The surface in question is a mostly helical face, bordered by loops and a short piece of strand, on a DUF3489 domain-containing protein from an unclassified Nitrobacter. The binder is a nanobody, numbered sequentially along its chain.

Target sequence: MVRASAEANKRANKQTKLLDLLRRPAGATIATLVEVSGWQQHSVRGFLAGVVRKRLGLELVSSLEADQRIYRIVAAKQA

Starting nanobody: EVQLVESGGGLVQAGGSLRLSCVASGIIPSTNAQAWYRQPPGNERDWVATIDKETPYYADSVKGRFTVSRDNAKNTLYLQMNSLEPEDTATYYCWDLYSNIWGQGTLVTVSS

The predicted pose of the binder on its target:
């Protein structure tokens, strides 16, 4: 009956890795986030909307670069 | 199991300061993200600040007045609140990405 805690820890570790990718200047595509997490695309998109934008309050933007949609977290401070 | 306990709330006059603490009872990775939220009376919870690794992020309404920090050795998240305004009156909650749980909250009341 502790299986939920172990699975929650694995999910949280994957979430942390995705955040690392998103805050890099290079950002990440959905495909990269899927590969790193092992989640389906709809779960990755749910994480971006539900956790990154809503729960953490971070500004997530995307841009089209070399025919790929790149997602990245924008720092709250503006110079 | 992981539990989050907020403390440090109370009654303060406008212009005053408070420091909130959120102590985690379980092991949390140092790369984890944690956030402070607040729920004004009769309203929804609003995001206040996030610390992701060592980088803080703030809602526009609190920038320059609030500082989020974390002591990973103590599993404690802090929120230093300065120049408090009546609009800051709320129950303040911490949230932890790794455990995906909320604390019970600590009430902050700012009187004019």
């Amino acid at each position: 009956m502790v299986r939920a805690s172990a699975e929650a820890n694995k999910r949280a570790n994957k979430q942390t890795k995705l955040l690392d990718l998103l805050r890099r200047p290079a950002g990440a595509t959905i495909a990269t986030l899927v590969e790193v997490s092992g989640w389906q695309q709809h779960s990755v998109r749910g994480f971006l909307a539900g956790v990154v934008r809503k729960r953490l309050g971070l500004e997530l933007v995307s841009s089209l670069e070399a025919d790929q949609r790149i997602y990245r977290i924008v720092a709250a401070k503006q110079a | 199991e992981v539990q989050l306990v907020e403390s440090g709330g109370g009654l303060v006059q406008a212009g005053g300061s408070l420091r909130l603490s959120c102590v985690a009872s379980g092991i949390i990775p140092s790369t984890n993200a944690q956030a402070w939220y607040r729920q004004p009376p009769g309203n929804e919870r609003d995001w206040v600040a996030t610390i992701d690794k060592e980088t803080p992020y703030y809602a526009d309404s609190v920038k320059g007045r609030f500082t989020v920090s974390r002591d990973n050795a103590k599993n404690t998240l802090y929120l230093q609140m300065n120049s408090l305004e009546p609009e800051d009156t709320a129950t303040y909650y911490c949230w932890d990405l790794y455990s995906n749980i909320w604390g019970q909250g600590t009430l902050v009341t700012v009187s004019s």

All structures and changes in binding here are computed, and none is measured. Each design is made from the incumbent, the best design so far, and compared with it. The starting nanobody has no reliable placement on the target.

What does L97I do in CDR3? Predicted binding is weaker, and the start remains the incumbent. The side chain stays hydrophobic but branches closer to the backbone. Neither version docks convincingly, so contacts cannot explain the difference.

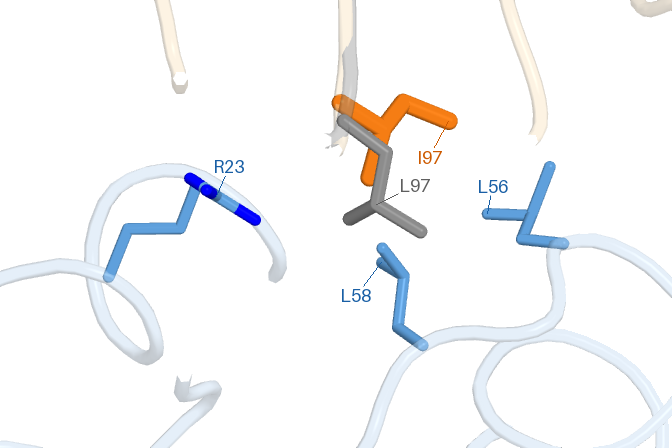
L97I near target R23, L56 and L58, with the old binder overlaid on the new pose, the old side chain gray, the new orange and target residues blue. Here and below, any dashes link polar atoms that lie close in one sampled model; the text follows the consensus of the predictions, so the two can differ.

How does P29L/Y58V/L97N/Y98R fare? It underperforms in silico and is dropped. These mutations span all three CDRs and make CDR3 more polar, but the nanobody's position stays uncertain.

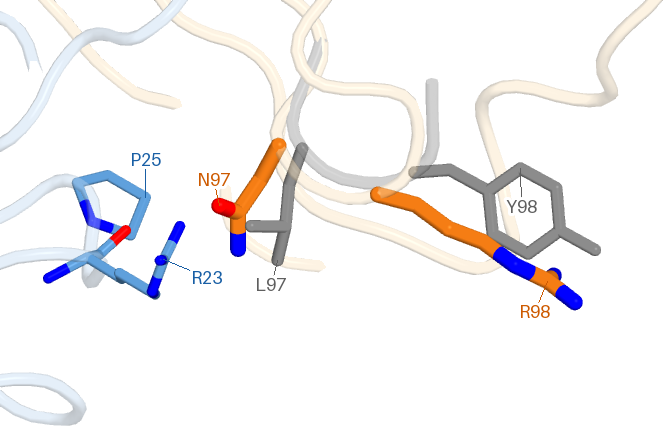
L97N and Y98R near target R23 and P25, old binder overlaid on the new pose.

What follows from W95E? It is expected to hurt, so binder W95 stays. A large CDR3 ring gives way to an acid, with no dependable pose in which to interpret the swap.

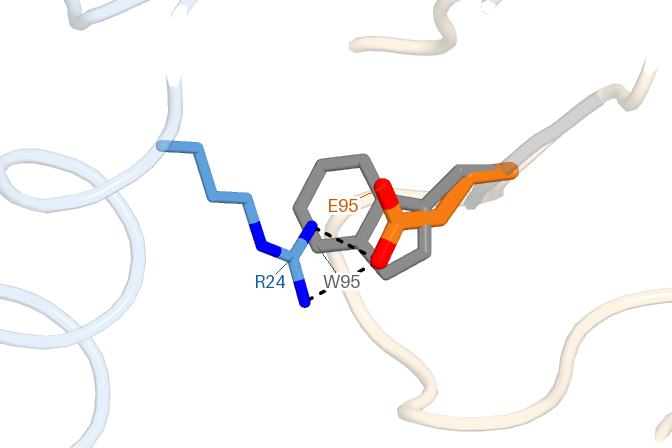
W95E near target R24, old binder overlaid on the new pose.

What about P29A/Y57S? Predicted affinity is lower, and the pair is discarded. CDR1 loses a rigid proline and CDR2 an aromatic ring, while docking remains unresolved.

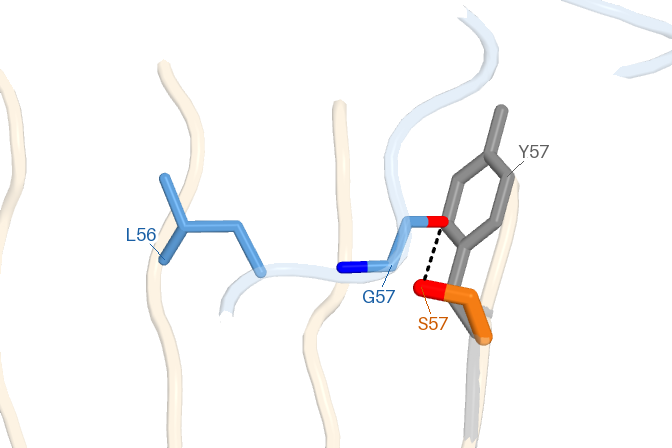
Y57S near target L56 and G57, old binder overlaid on the new pose.

How does D52E/Y58G/Y98H compare? It is computed to be unfavorable. Lengthening a CDR2 acid and replacing tyrosines in CDR2 and CDR3 yields no trustworthy interface, and the start stands.

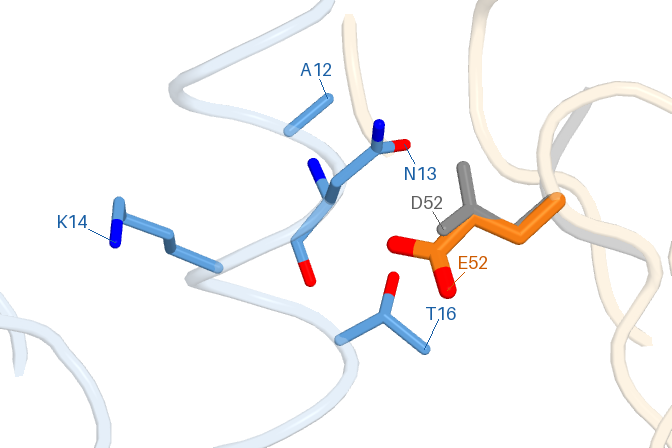
D52E near target A12, N13, K14 and T16, old binder overlaid on the new pose.

What comes of D52G/Y57F/L97R/N100Q? Predicted binding is weaker than the start's. CDR2 sheds an acid and CDR3 gains a positive charge, without settling the nanobody anywhere.

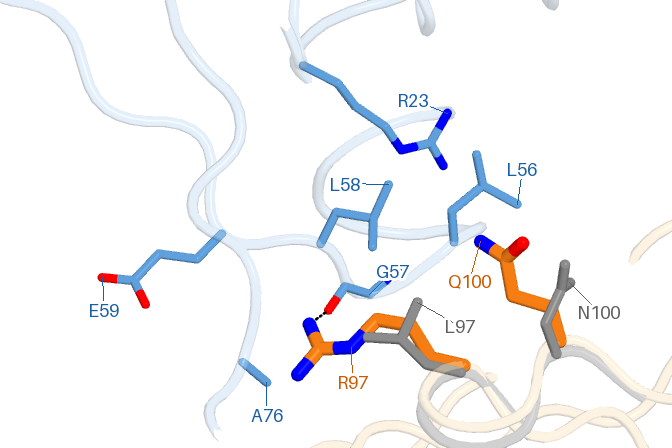
L97R and N100Q near target R23, L56, L58 and E59, old binder overlaid on the new pose.

What does T31Y/A35Q/K53Y/Y98V bring? It underperforms in silico and is set aside. Tyrosines enter CDR1 and CDR2 as one leaves CDR3, but no credible contacts emerge.

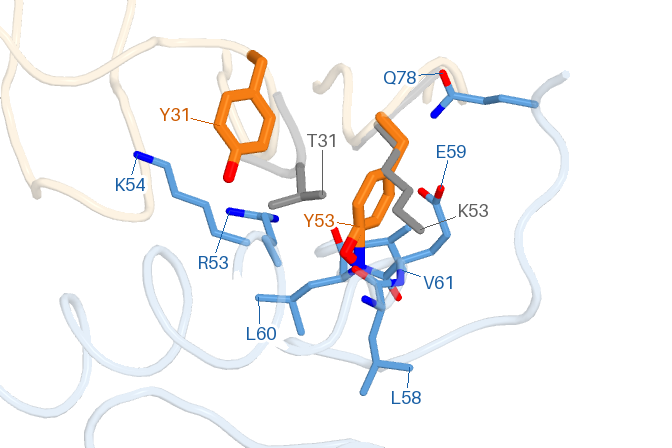
K53Y and T31Y near target R53, K54, E59 and V61, old binder overlaid on the new pose.

How about T50W/Y57L/L97T? These mutations are expected to hurt, leaving the start in place. They redistribute bulk in CDR2 and add a hydroxyl in CDR3, and the pose is too doubtful to supply a reason.

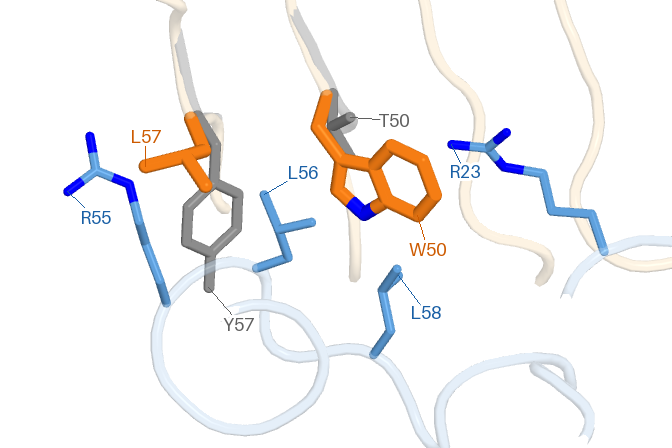
Y57L and T50W near target R23, R55, L56 and L58, old binder overlaid on the new pose.

What happens with T31S/D52L/N100D? Predicted binding is far stronger, and this design becomes the incumbent. The nanobody now has a defined pose. In CDR1, S31 grazes target T16; in CDR2, L52 rests against target R23; and in CDR3, D100 forms a salt bridge with target R55. Charge pairing and added nonpolar surface plausibly both contribute, though no mutation can be credited alone.

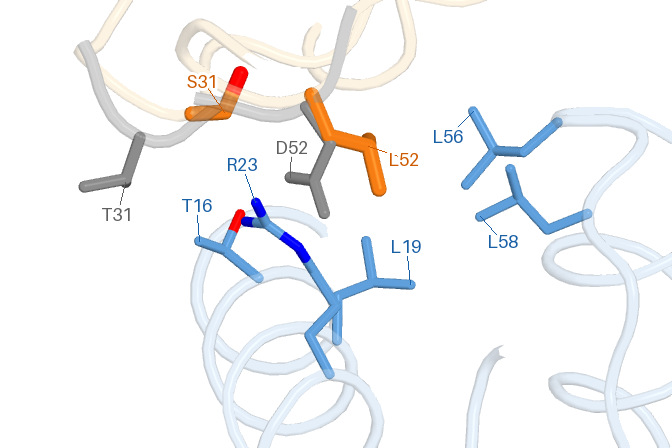
D52L and T31S with target T16, L19, R23, L56 and L58.

What does K53F do in CDR2? Predicted affinity is higher, and the mutation is kept. The lysine pairs with target D20 but sits near the like charge of target R23. Phenylalanine instead lies across target T16, L19, D20 and R23, suggesting that covering this helix and removing repulsion outweigh the salt bridge. Elsewhere, binder A33 gains contact with target L56 and binder Y57 with target I73, while binder T55 loses its hydrogen bond to target R23.

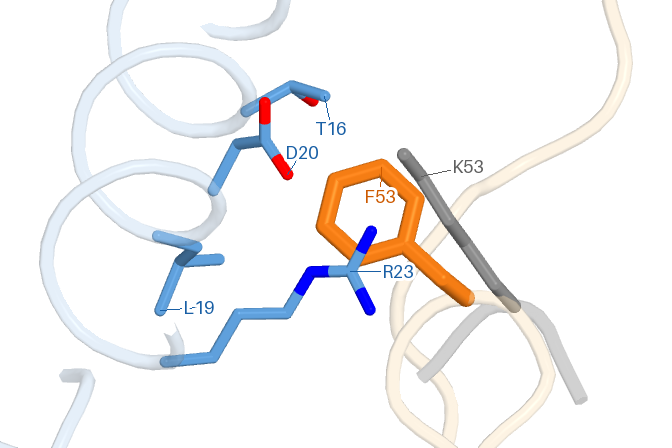
K53F with target T16, L19, D20 and R23.

How does N32S fare in CDR1? Predicted binding is about the same, and the incumbent stays. Asparagine leans on target T16 whereas the shorter serine makes no lasting contact, so that touch seems to matter little here.

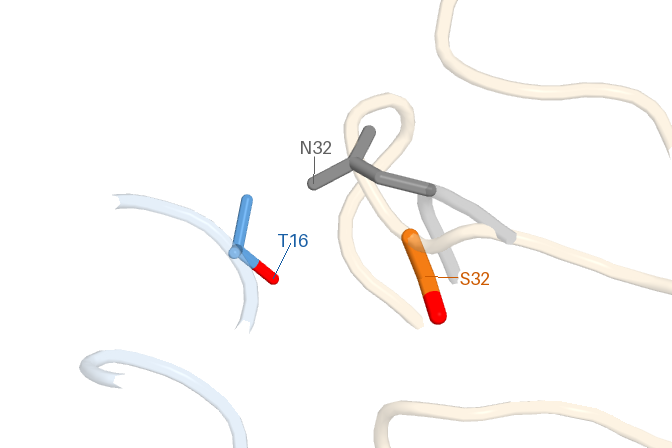
N32S with target T16.

What follows from A35D/F53M/P56Y? It is computed to be highly unfavorable and is dropped. In the incumbent, CDR1's A35 brushes target R55, CDR2's P56 brushes target A76, and binder F53 covers the helix. The variant no longer docks reliably. Losing the ring may contribute, but so may either other mutation.

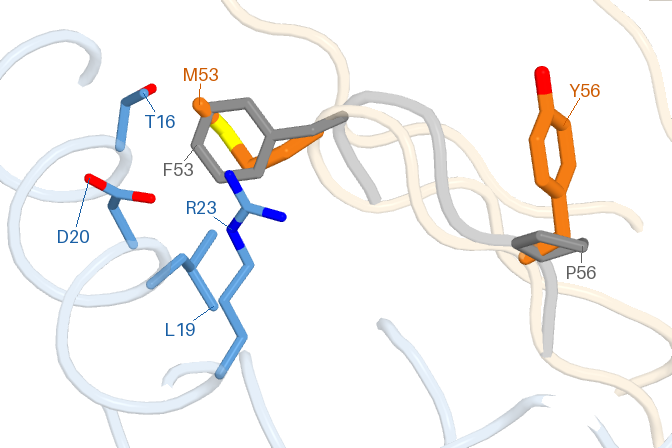
F53M and P56Y with target T16, L19, D20 and R23, the variant overlaid on the earlier pose.

What about I27E/T50S? Predicted affinity is lower, so neither is retained. CDR1 position 27 has no steady contact in either form, and in CDR2 serine preserves threonine's packing and backbone hydrogen bond with target L56. The mutated sites thus explain little, although elsewhere binder Y57 loses contact with target A76 and binder Y98 its hydrogen bond to target N9.

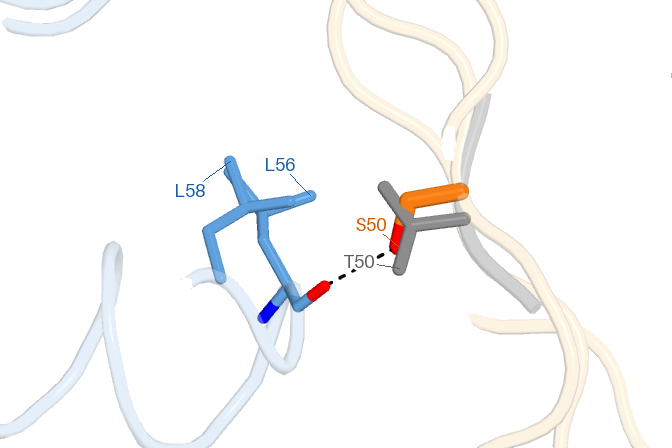
T50S with target L56 and L58.

How does F53Y/T55Q/P56T/D100N compare? It underperforms badly in silico, and the incumbent holds. Binder Y53 hydrogen-bonds to the backbone of target T16 but loses target L19, and binder N100 reduces the salt bridge with target R55 to a hydrogen bond. Either could be costly. CDR2 positions 55 and 56 still only skim the target, and binder Y57 gains contact with target A75.

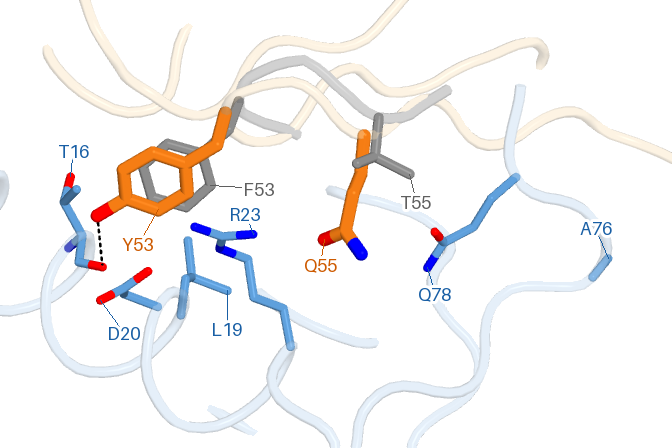
F53Y and T55Q with target T16, L19, D20, R23, A76 and Q78.

What comes of S30N/N32S/T55S/Y98D? The set is expected to help and is carried forward. Binder S32 now hydrogen-bonds to target T16, binder N30 makes no steady contact, and binder S55 grazes target A76. In CDR3, D98 keeps contact with target A12 but gives up the tyrosine's hold on target N9. Binder L97 also reaches target V51, while binder L52 leaves target R23. Since N32S alone is neutral, the gain probably depends on its companions.

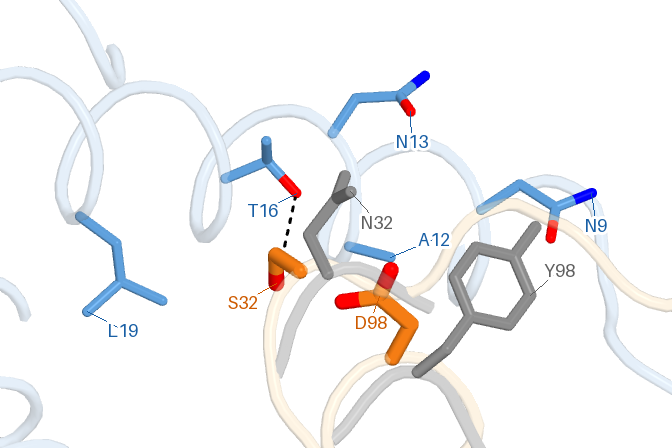
Y98D and N32S with target N9, A12, N13, T16 and L19.

What does F53Y do by itself? Predicted binding is far weaker, so phenylalanine stays. Of target T16, L19, D20 and R23, tyrosine retains only R23, and binder L97 loses target V51. The only addition is a hydroxyl, which suggests that this spot poorly accommodates a polar, longer ring tip. That could also account for much of the earlier setback involving F53Y.

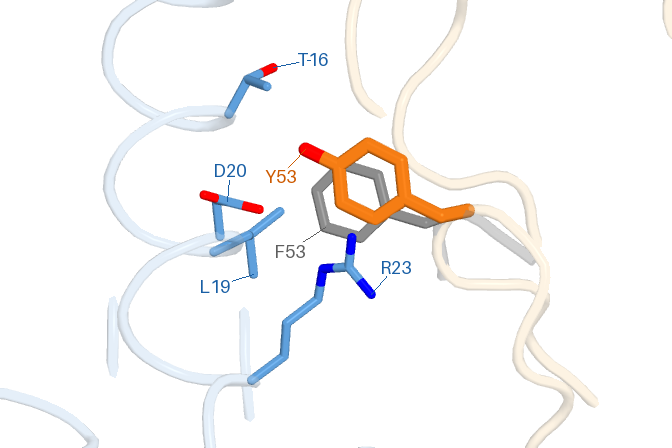
F53Y with target T16, L19, D20 and R23.

How does L97M/D98A fare in CDR3? It outperforms the incumbent in silico and replaces it. Where leucine meets only target V51, methionine reaches target Q15, L19, F47 and V51, its flexible, unbranched chain apparently suiting this largely hydrophobic patch. Binder A98 only brushes target A12 and Q15, and binder P29 gains contact with target A8. The contacts point toward methionine, but removing the acid may also help.

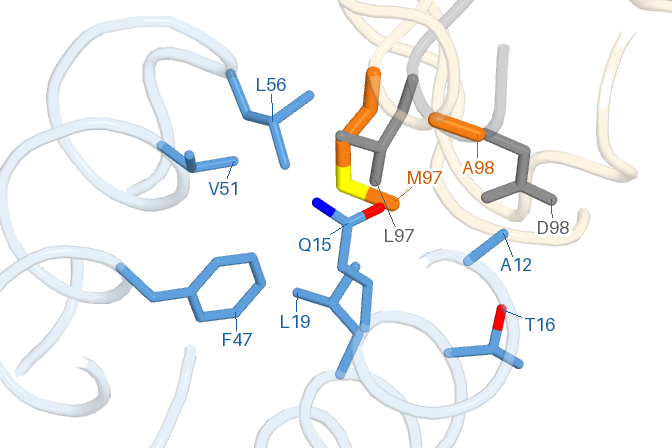
L97M and D98A with target A12, Q15, L19, F47 and V51.

This design is the best overall, carrying S30N/T31S/N32S/D52L/K53F/T55S/L97M/Y98A/N100D. Its interface is confidently modelled, and its predicted binding is far stronger than the start's.

Final nanobody: EVQLVESGGGLVQAGGSLRLSCVASGIIPNSSAQAWYRQPPGNERDWVATILFESPYYADSVKGRFTVSRDNAKNTLYLQMNSLEPEDTATYYCWDMASDIWGQGTLVTVSS

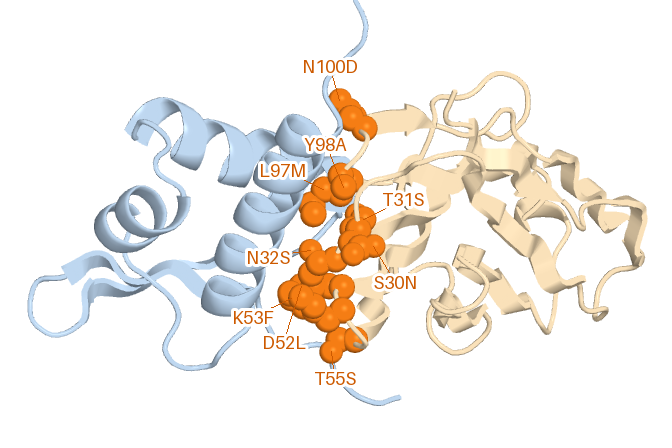
The final complex, with the target pale blue, the binder pale orange and side chains that differ from the start as orange spheres.

The predictions favor nonpolar cover around target L19: phenylalanine at binder position 53, which has the most direct support, with leucine at 52 and methionine at 97. They also favor an acid at binder position 100 opposite target R55, which the rings of binder Y37, W95 and W102 surround. Binder W47 and T50 supply hydrogen bonds to the backbone of target L56, the small polar binder S32 bonds to target T16, and binder Y57 spreads its ring over target L58, I73 and A76.

In the binder, the predictions argue against lysine or tyrosine at 53 and, from poorly docked models only, against glutamate at 95 or isoleucine at 97. Removing the charge at 100 or shrinking T50 also looks risky, though both appear only alongside other mutations.